# A helical minibinder against Sec23

The starting design was a 67-residue, four-helix minibinder directed at the protein transport protein Sec23 from Sclerodermatineae, possibly just one domain of it. The binding effects described here are predictions from computer models of the interface, and neither structures nor outcomes were measured.

Target sequence: MPLLGTKSSPELFQGDCSQVRTFLDHYDQLCTFHNVTSDQEMVTSILQYCNTRVREIIEGMPHFHTPDWVRLKASLLCYFDADIFDERFFERDLKSLVL

Starting design: SDPIEIIKELLEIYKNLGSEKEIIIQAFLDIAEPFRKKGQLEEYLKRFPVQMKRVVKFVEKVKKLNN

In silico complex, binder last:
């Protein structure tokens, strides 16, 4: 995983709601590229790209200590105002509810 | 209506669909619960006013389809 401030590194995440999806997408891509696939490594390694406030928030989340990257990522989206429950969230799901 | 109960109804809908979107809904409940216990739920939900309206609208539509 790249060191913060290097060419391939994500920008430091400071909790800006406009940047949380871009940050998480970039981090996911880096984990895939570097074959970092364990939940323990993924939840730990993201902290190096976060400021102190965001680190404390992440470390207080349940899925950090019982590591589950998919659920921790969902918690980050919900906490940092990533516009969850937009119209695309519900798109086509009414059609999937068979009468 | 209690907003938390509406979100729990949404969770059940997406669990019944077998959709991975249940993960996001559960995460929202997990994040909201500490705010609720501190009496700060209304302040937290003010961050999502349009989103909460969409949730209510969707849950009510699903209830109509099941009648």
């Amino acid at each position: 995983m790249p060191l913060l401030g290097t060419k391939s590194s994500p920008e430091l995440f400071q909790g800006d709601c406009s940047q949380v999806r871009t940050f998480l997408d970039h981090y996911d891509q880096l984990c895939t590229f570097h074959n970092v696939t364990s939940d323990q490594e993924m939840v730990t390694s993201i902290l190096q790209y976060c400021n102190t406030r965001v680190r404390e928030i992440i470390e207080g989340m349940p899925h950090f200590h019982t590591p589950d990257w998919v659920r921790l990522k969902a918690s980050l989206l919900c906490y940092f105002d990533a516009d969850i429950f937009d119209e695309r969230f519900f798109e086509r799901d009414l059609k999937s509810l068979v009468l | 209506s209690d907003p938390i109960e509406i979100i729990k109804e949404l969770l059940e809908i997406y669990k019944n669909l077998g959709s991975e979107k249940e993960i996001i809904i559960q995460a929202f409940l997990d994040i909201a619960e500490p705010f609720r216990k501190k009496g700060q739920l209304e302040e937290y939900l003010k961050r999502f006013p349009v989103q909460m309206k969409r949730v209510v609208k969707f849950v009510e539509k699903v209830k109509k389809l099941n009648n």

The binder's helix 2 lay along the target helix running from Val70 to Tyr79 and reached over to Phe85 and Phe89. Helices 1 and 4 covered the target's Phe90, Leu94 and Leu97, while helix 3 hydrogen-bonded to the backbone of Cys78 and Tyr79. Amid these largely hydrophobic contacts, the target's Asp93 took a hydrogen bond from the binder's Tyr14 and formed a salt bridge with its Lys21.

Each variant was compared with the parent sequence, meaning the best design up to that point. Substitutions always refer to the binder.

## Around the target's Ile84 and Asp93

The first variant changed aspartate 30 to threonine, phenylalanine 48 to valine and arginine 54 to tyrosine. Asp30 had grazed the target's His63, Phe48 had rested on Ile84, and Arg54 had lain against Asp86, Glu87 and Phe90. The combination was predicted to be deleterious. Tyr54 kept the same neighbours, but Thr30 only brushed the target's Pro62 and Val48 scarcely reached Ala82. Uncovering Ile84 and removing a positive charge beside acidic residues may both have cost something.

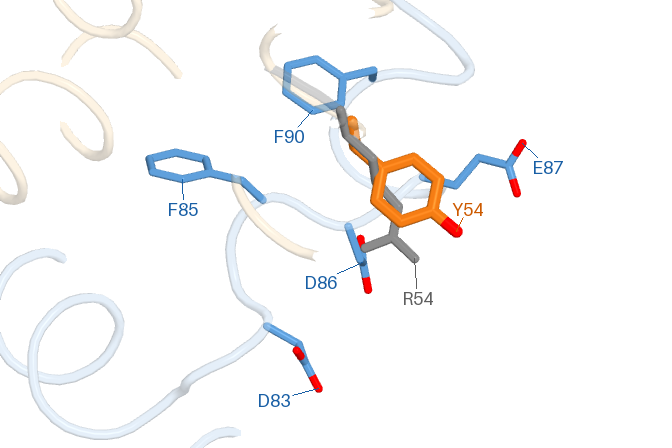
Arginine 54 to tyrosine near the target's Asp86, Glu87 and Phe90, with the old side chain gray, the new one orange and target residues blue. The close-ups each come from a single predicted structure, whose polar contacts are dashed; some don't hold up in repeat predictions, and the text doesn't count them.

Tyrosine 14 to phenylalanine and lysine 21 to glutamate altered both polar partners of the target's Asp93, each of which also touched Phe89. With them came valine 62 to isoleucine, against the target's Leu97. This variant was expected to be a far weaker binder, and no reliable pose emerged. Plausibly, Asp93 had lost its hydrogen-bond donors and now faced a like charge.

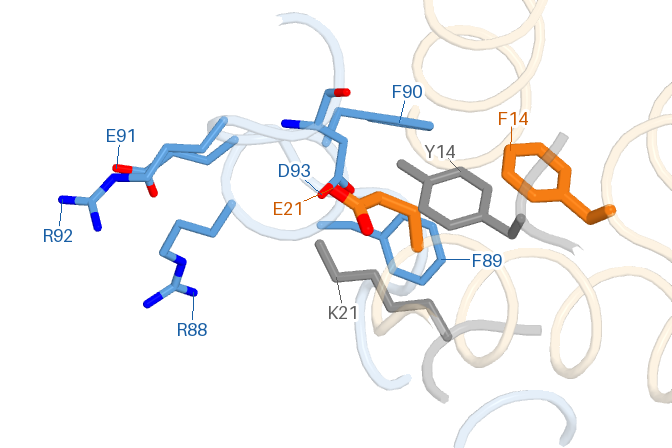
Lysine 21 to glutamate and tyrosine 14 to phenylalanine, laid onto the parent's pose near the target's Phe89 and Asp93.

Tyrosine 14 to leucine, again at the target's Asp93, was paired with phenylalanine 48 to tyrosine, over Ile84. The result was a poorer predicted binder. Leu14 touched Asp93 but could not hydrogen-bond to it, and Tyr48 left Ile84 for glancing contact with Cys78 and Tyr79. The binder's Ser19 picked up a bond to Asp93, apparently without making up the loss.

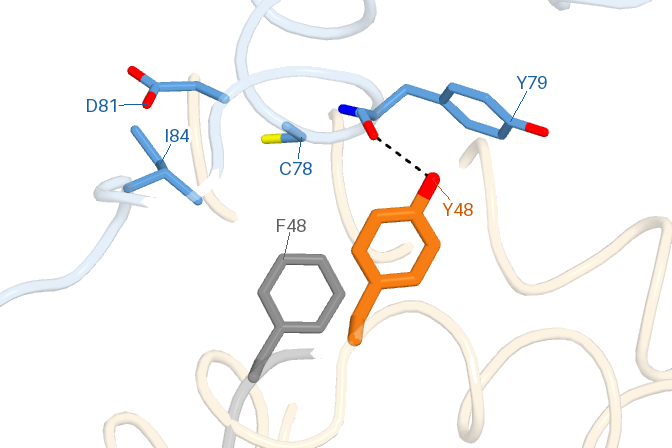
Phenylalanine 48 to tyrosine, with the target's Cys78, Tyr79, Asp81 and Ile84.

## Helix 2 and its flanking helices

Proline 34 to glutamine replaced a helix 2 residue that had no consistent contact with the target. On its own, it was predicted to stabilize the complex greatly. Gln34 hydrogen-bonded to the backbone of the target's Gly60, and the neighbouring binder residue Phe35 settled onto Tyr79. Proline lacks a backbone NH and distorts helices, so the gain may have come from a more regular helix as well as the new bond. This became the parent sequence.

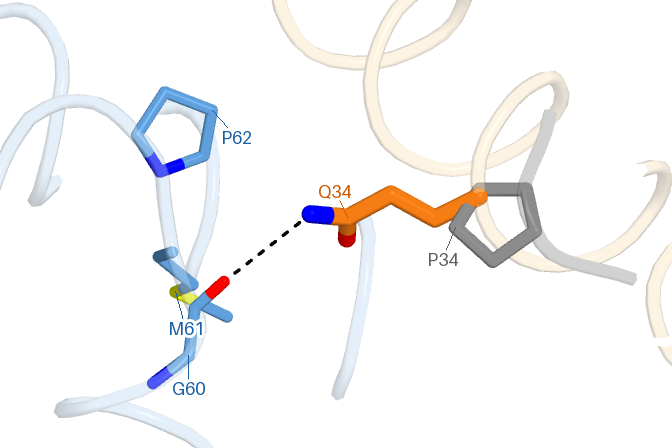
Proline 34 to glutamine beside the target's Gly60, Met61 and Pro62.

The next variant combined isoleucine 25 to glutamine, phenylalanine 28 to tyrosine and aspartate 30 to methionine. Ile25 had contacted the target's Phe85 and Phe89, Phe28 had sat among Cys78, Ile84 and Phe85, and Asp30 had skimmed His63. Together they were expected to hurt badly, and the binder could not be placed with confidence. Polar groups at 25 and 28 probably suited this oily patch poorly.

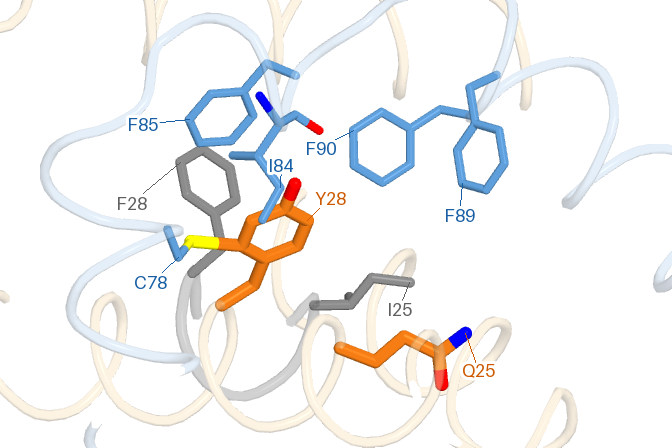
Phenylalanine 28 to tyrosine and isoleucine 25 to glutamine, with the target's Cys78, Ile84, Phe85 and Phe89.

Leucine 17 to phenylalanine enlarged a helix 1 side chain lying on the target's Asp93 and Leu97. It was predicted to be roughly neutral and was not kept. The ring stayed on Leu97 and traded Asp93 for Ser96, suggesting room for extra bulk but little reward for it.

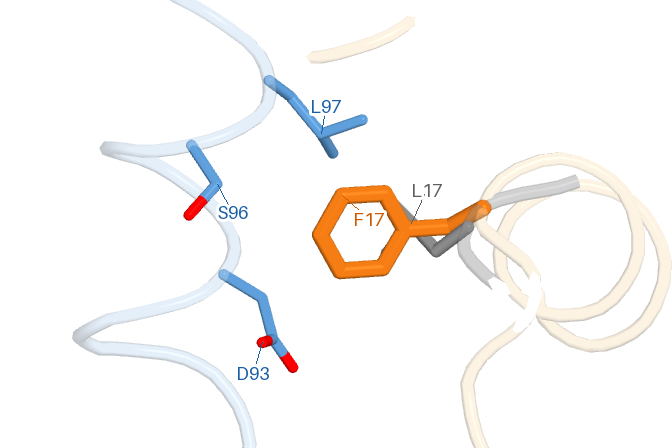
Leucine 17 to phenylalanine, with the target's Asp93, Ser96 and Leu97.

Phenylalanine 28 to methionine revisited the target's Cys78, Ile84 and Phe85, accompanied by leucine 65 to isoleucine at Val98. The pair was predicted to destabilize the complex. Ile65 still reached Val98, but Met28 held only Phe85, and the binder's Ile24 and Tyr44 both lost Cys78. A slim, flexible chain seemed to fill this space less well than the phenyl ring.

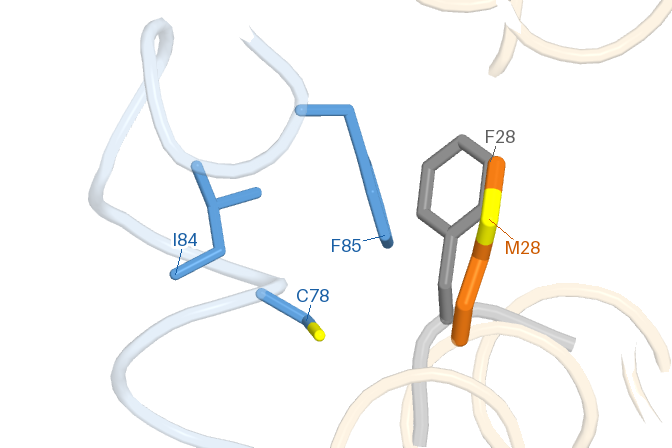
Phenylalanine 28 to methionine among the target's Cys78, Ile84 and Phe85.

Isoleucine 25 to threonine was tried with glutamine 51 to methionine and phenylalanine 58 to asparagine. Ile25 and Gln51 had shared the target's Phe85, with Ile25 also on Phe89 and Gln51 bonded to the Ala82 backbone, while Phe58 had covered Phe90 and Leu94. A much poorer predicted binder resulted, with no dependable pose. Setting small polar residues against the target's aromatic rings was a likely cause.

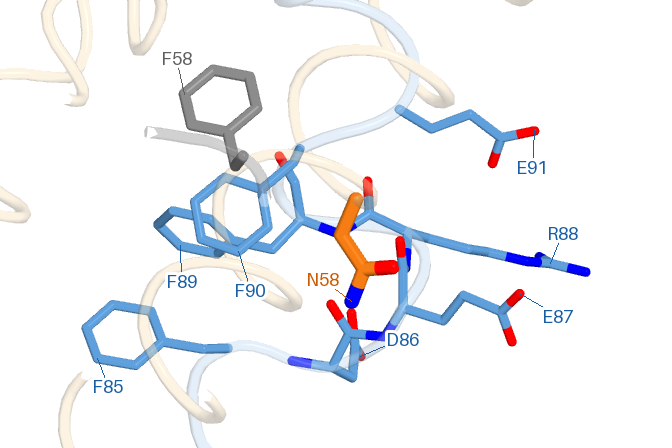
Phenylalanine 58 to asparagine, laid onto the parent's pose beside the target's Phe85 to Glu91.

Another variant brought together isoleucine 25 to valine, phenylalanine 28 to tyrosine and valine 62 to isoleucine. The first two had flanked the target's Phe85, and the third had touched Leu97. These were predicted to be strongly deleterious. The binder shifted, with Val25 moving to Phe90, Tyr28 retaining only Cys78, and Ile62 meeting Leu94 and Val98. Helix 2 also lost the target's Val70, Ala74 and Leu77, so the fit seemed sensitive even to conservative changes.

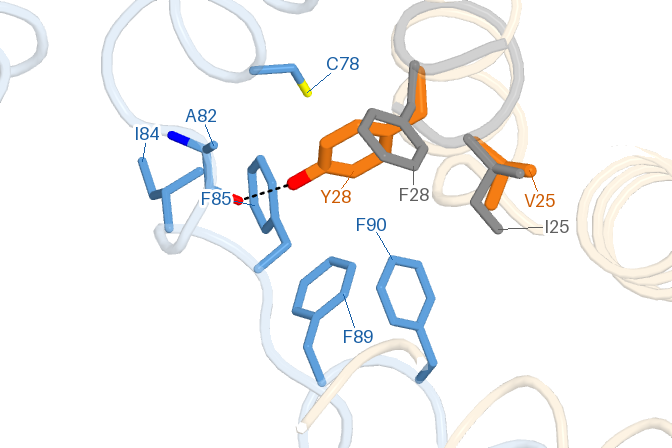
Phenylalanine 28 to tyrosine and isoleucine 25 to valine, with the target's Cys78, Ile84, Phe85 and Phe90.

## From the target's His63 across to Leu97

Leucine 17 to methionine, on the target's Asp93 and Leu97, came with aspartate 30 to glutamate, at the fringe of His63. This pair was expected to help. Met17 kept the same partners, Glu30 hydrogen-bonded to His63, and the binder's Ile13 came to rest on Leu97. Glutamate's extra methylene probably supplied the reach that aspartate lacked, although neither substitution was tested alone. Both were carried forward.

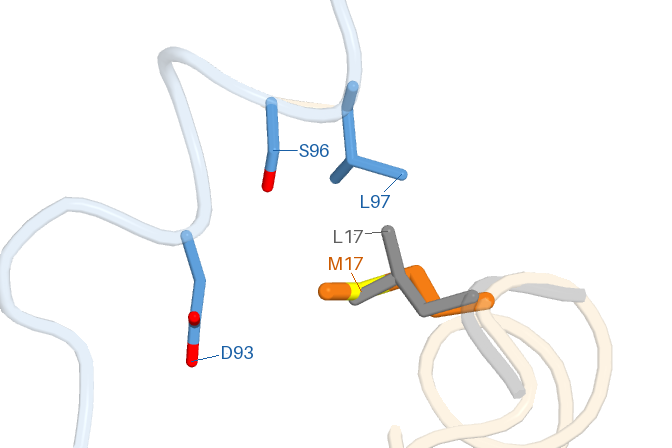
Leucine 17 to methionine, with the target's Asp93, Ser96 and Leu97.

Phenylalanine 35 to asparagine exchanged the ring lying against the target's Tyr79 for a small amide. It was predicted to destabilize the complex severely. Asn35 made no lasting contact, the pose moved, and the binder's Glu22 lost a salt bridge to the target's Arg71. The ring had probably helped hold all of helix 2 in register.

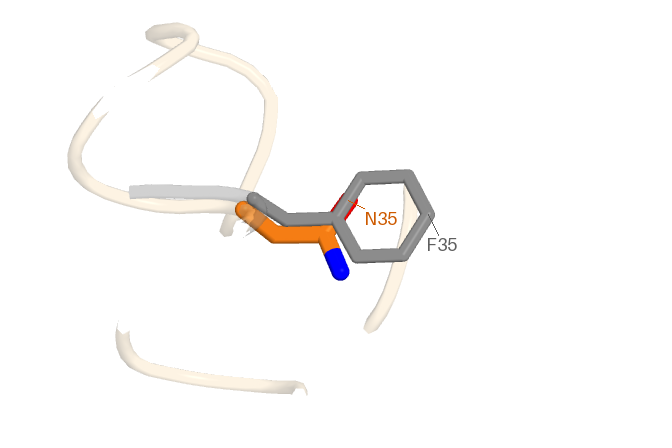
Phenylalanine 35 to asparagine, with the parent laid onto the new pose and no target residue near enough to draw.

Tyrosine 14 to leucine was then combined with isoleucine 24 to tyrosine and isoleucine 25 to valine. Tyr14 had engaged the target's Phe90 and Asp93, Ile24 had nestled among Ala74, Leu77, Cys78, Ile84 and Phe89, and Ile25 had spanned Phe85 and Phe89. The prediction was for a much weaker binder. Leu14 hardly reached its partners, Tyr24 kept only Ala74, and Val25 only Phe85. Tyrosine may have been too large for the hollow at 24, since the binder's Phe28 also came away from Cys78 and Ile84.

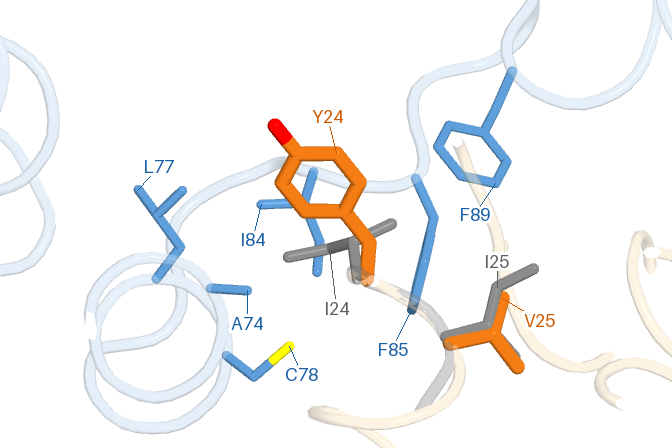
Isoleucine 24 to tyrosine and isoleucine 25 to valine, with the target's Ala74, Leu77, Cys78, Ile84, Phe85 and Phe89.

Glutamate 33 to lysine, glutamine 34 to proline and valine 56 to isoleucine involved little direct contact, as only Gln34 brushed the target, at Pro62, in this parent's model. The set was expected to hurt considerably. None of the new residues touched the target steadily, yet the binder lost contacts with Arg71, Ala74 and Leu97. Given the earlier result at 34, restoring proline to the helix was the likeliest explanation.

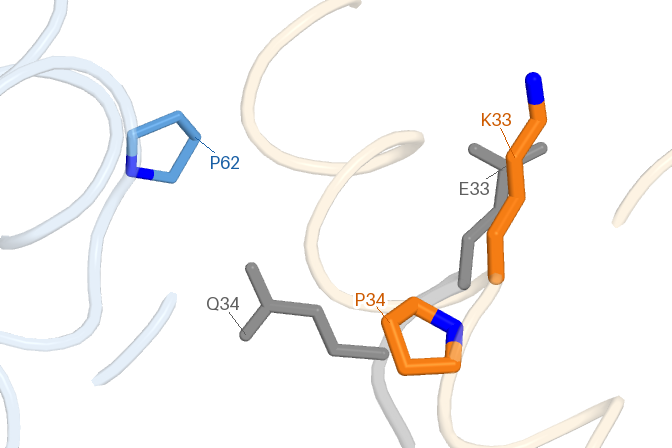
Glutamine 34 to proline and glutamate 33 to lysine near the target's Pro62.

## The target's Tyr79 and the surrounding face

Isoleucine 13 to leucine, leucine 41 to glutamate and arginine 47 to lysine were introduced together. Ile13 had touched the target's Leu97, Leu41 had no regular partner, and Arg47 had bonded to the Tyr79 backbone and formed a salt bridge with Asp81. The variant was predicted to be beneficial and became the parent sequence. Lys47 kept the backbone bond and leaned on Tyr79 instead of Asp81. Leu13 only grazed Leu97, which the binder's Tyr14 now reached, and Glu41 stayed clear of the target. With losses as well as gains, the contacts did not readily explain the improvement.

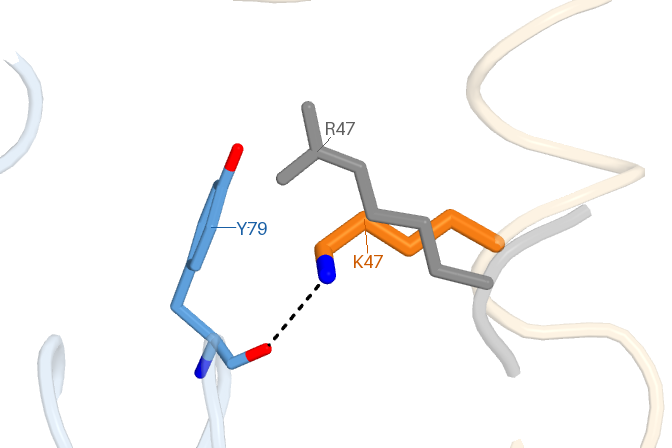
Arginine 47 to lysine at the target's Tyr79, with the previous binder laid onto the new pose.

The following variant changed tyrosine 14 to tryptophan, glutamate 30 to threonine and lysine 61 to methionine. Tyr14 and Glu30 had hydrogen-bonded to the target's Asp93 and His63 respectively, and Lys61 had lain on Leu94. It emerged as a far poorer predicted binder. Trp14 preserved the Asp93 bond but lost Leu97, Thr30 gave up His63 for Pro62, and Met61 made only faint contact with Leu94. The binder's Lys47 also lost its backbone bond, so the cost may have been widely spread.

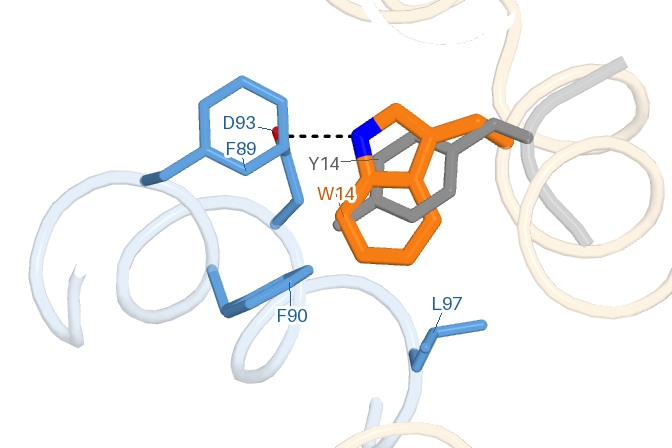
Tyrosine 14 to tryptophan, with the target's Phe89, Phe90, Asp93 and Leu97.

Leucine 10 to alanine and lysine 47 to asparagine shortened side chains that had contacted the target's Phe90 and Tyr79, respectively. They were predicted to be highly destabilizing, and the modelling gave no trustworthy pose. Alanine probably left a gap over Phe90, and asparagine may have fallen short of the Tyr79 backbone.

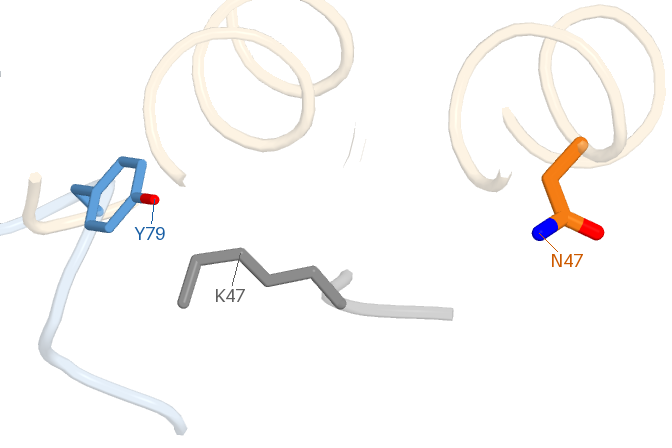
Lysine 47 to asparagine, laid onto the parent's pose at the target's Tyr79.

Isoleucine 23 to tyrosine, isoleucine 31 to lysine and glutamine 51 to asparagine were also tried together. Ile23 had covered the target's Val70 and Arg71, Ile31 had lain across Ser75, Cys78 and Tyr79, and Gln51 had touched Phe85. This was expected to be a far weaker binder. Tyr23 kept its partners and Asn51 added a bond to the Ala82 backbone, but Lys31 just skimmed Tyr79, and the binder's Glu30 and Gln34 lost their hydrogen bonds. A charge at the snug position 31 probably dislodged this stretch of helix.

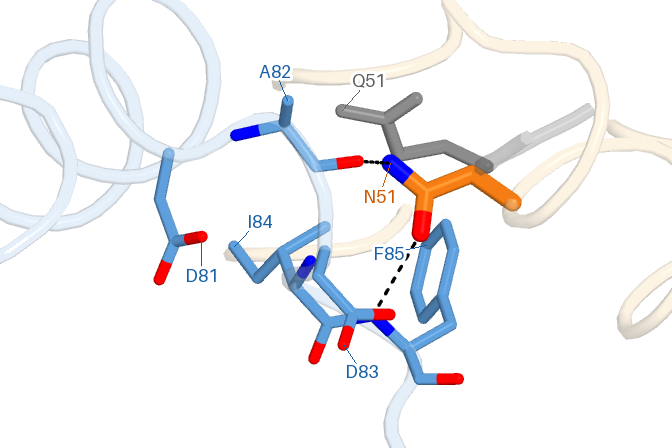
Glutamine 51 to asparagine, with the target's Ala82, Asp83 and Phe85.

## What the Sec23 surface asks of a binder

The best design carried Leu13, Met17, Glu30, Gln34, Glu41 and Lys47. It was expected to be a far stronger binder than the start, and its interface was modelled with confidence.

Final design: SDPIEIIKELLELYKNMGSEKEIIIQAFLEIAEQFRKKGQEEEYLKKFPVQMKRVVKFVEKVKKLNN

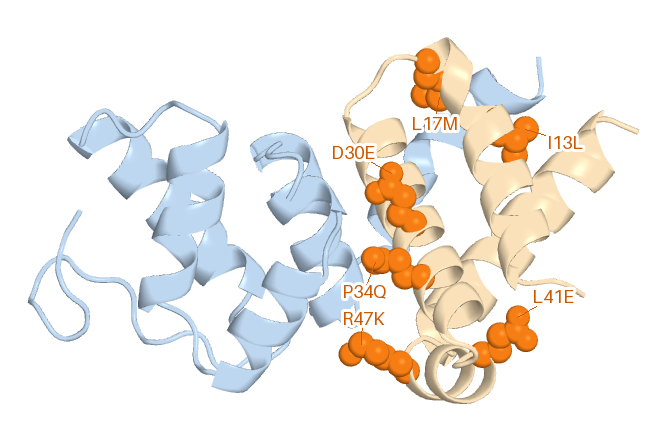
The whole final complex, with the target pale blue, the binder pale orange and side chains that differ from the start as orange spheres.

The predictions favored a closely fitted hydrophobic face on the binder's helix 2, with isoleucine at 24, 25 and 31 and phenylalanine at 28 and 35 covering the target from Ala74 to Phe89. The binder's Leu10 and Phe58 extended that cover to the target's Phe90, and position 17 accepted several large nonpolar residues beside Leu97.

Around this core, they favored polar side chains with enough reach: Tyr14 and Lys21 for the target's Asp93, Glu30 for His63, Gln34 for the Gly60 backbone, and lysine or arginine at 47 for the Tyr79 backbone.

Single substitutions argued most clearly against proline at 34 and against trading the ring at 35 for a small polar group. Combined substitutions suggested, less directly, avoiding polar or resized residues in the core, short side chains at 10 and 47, and a negative charge facing the target's Asp93.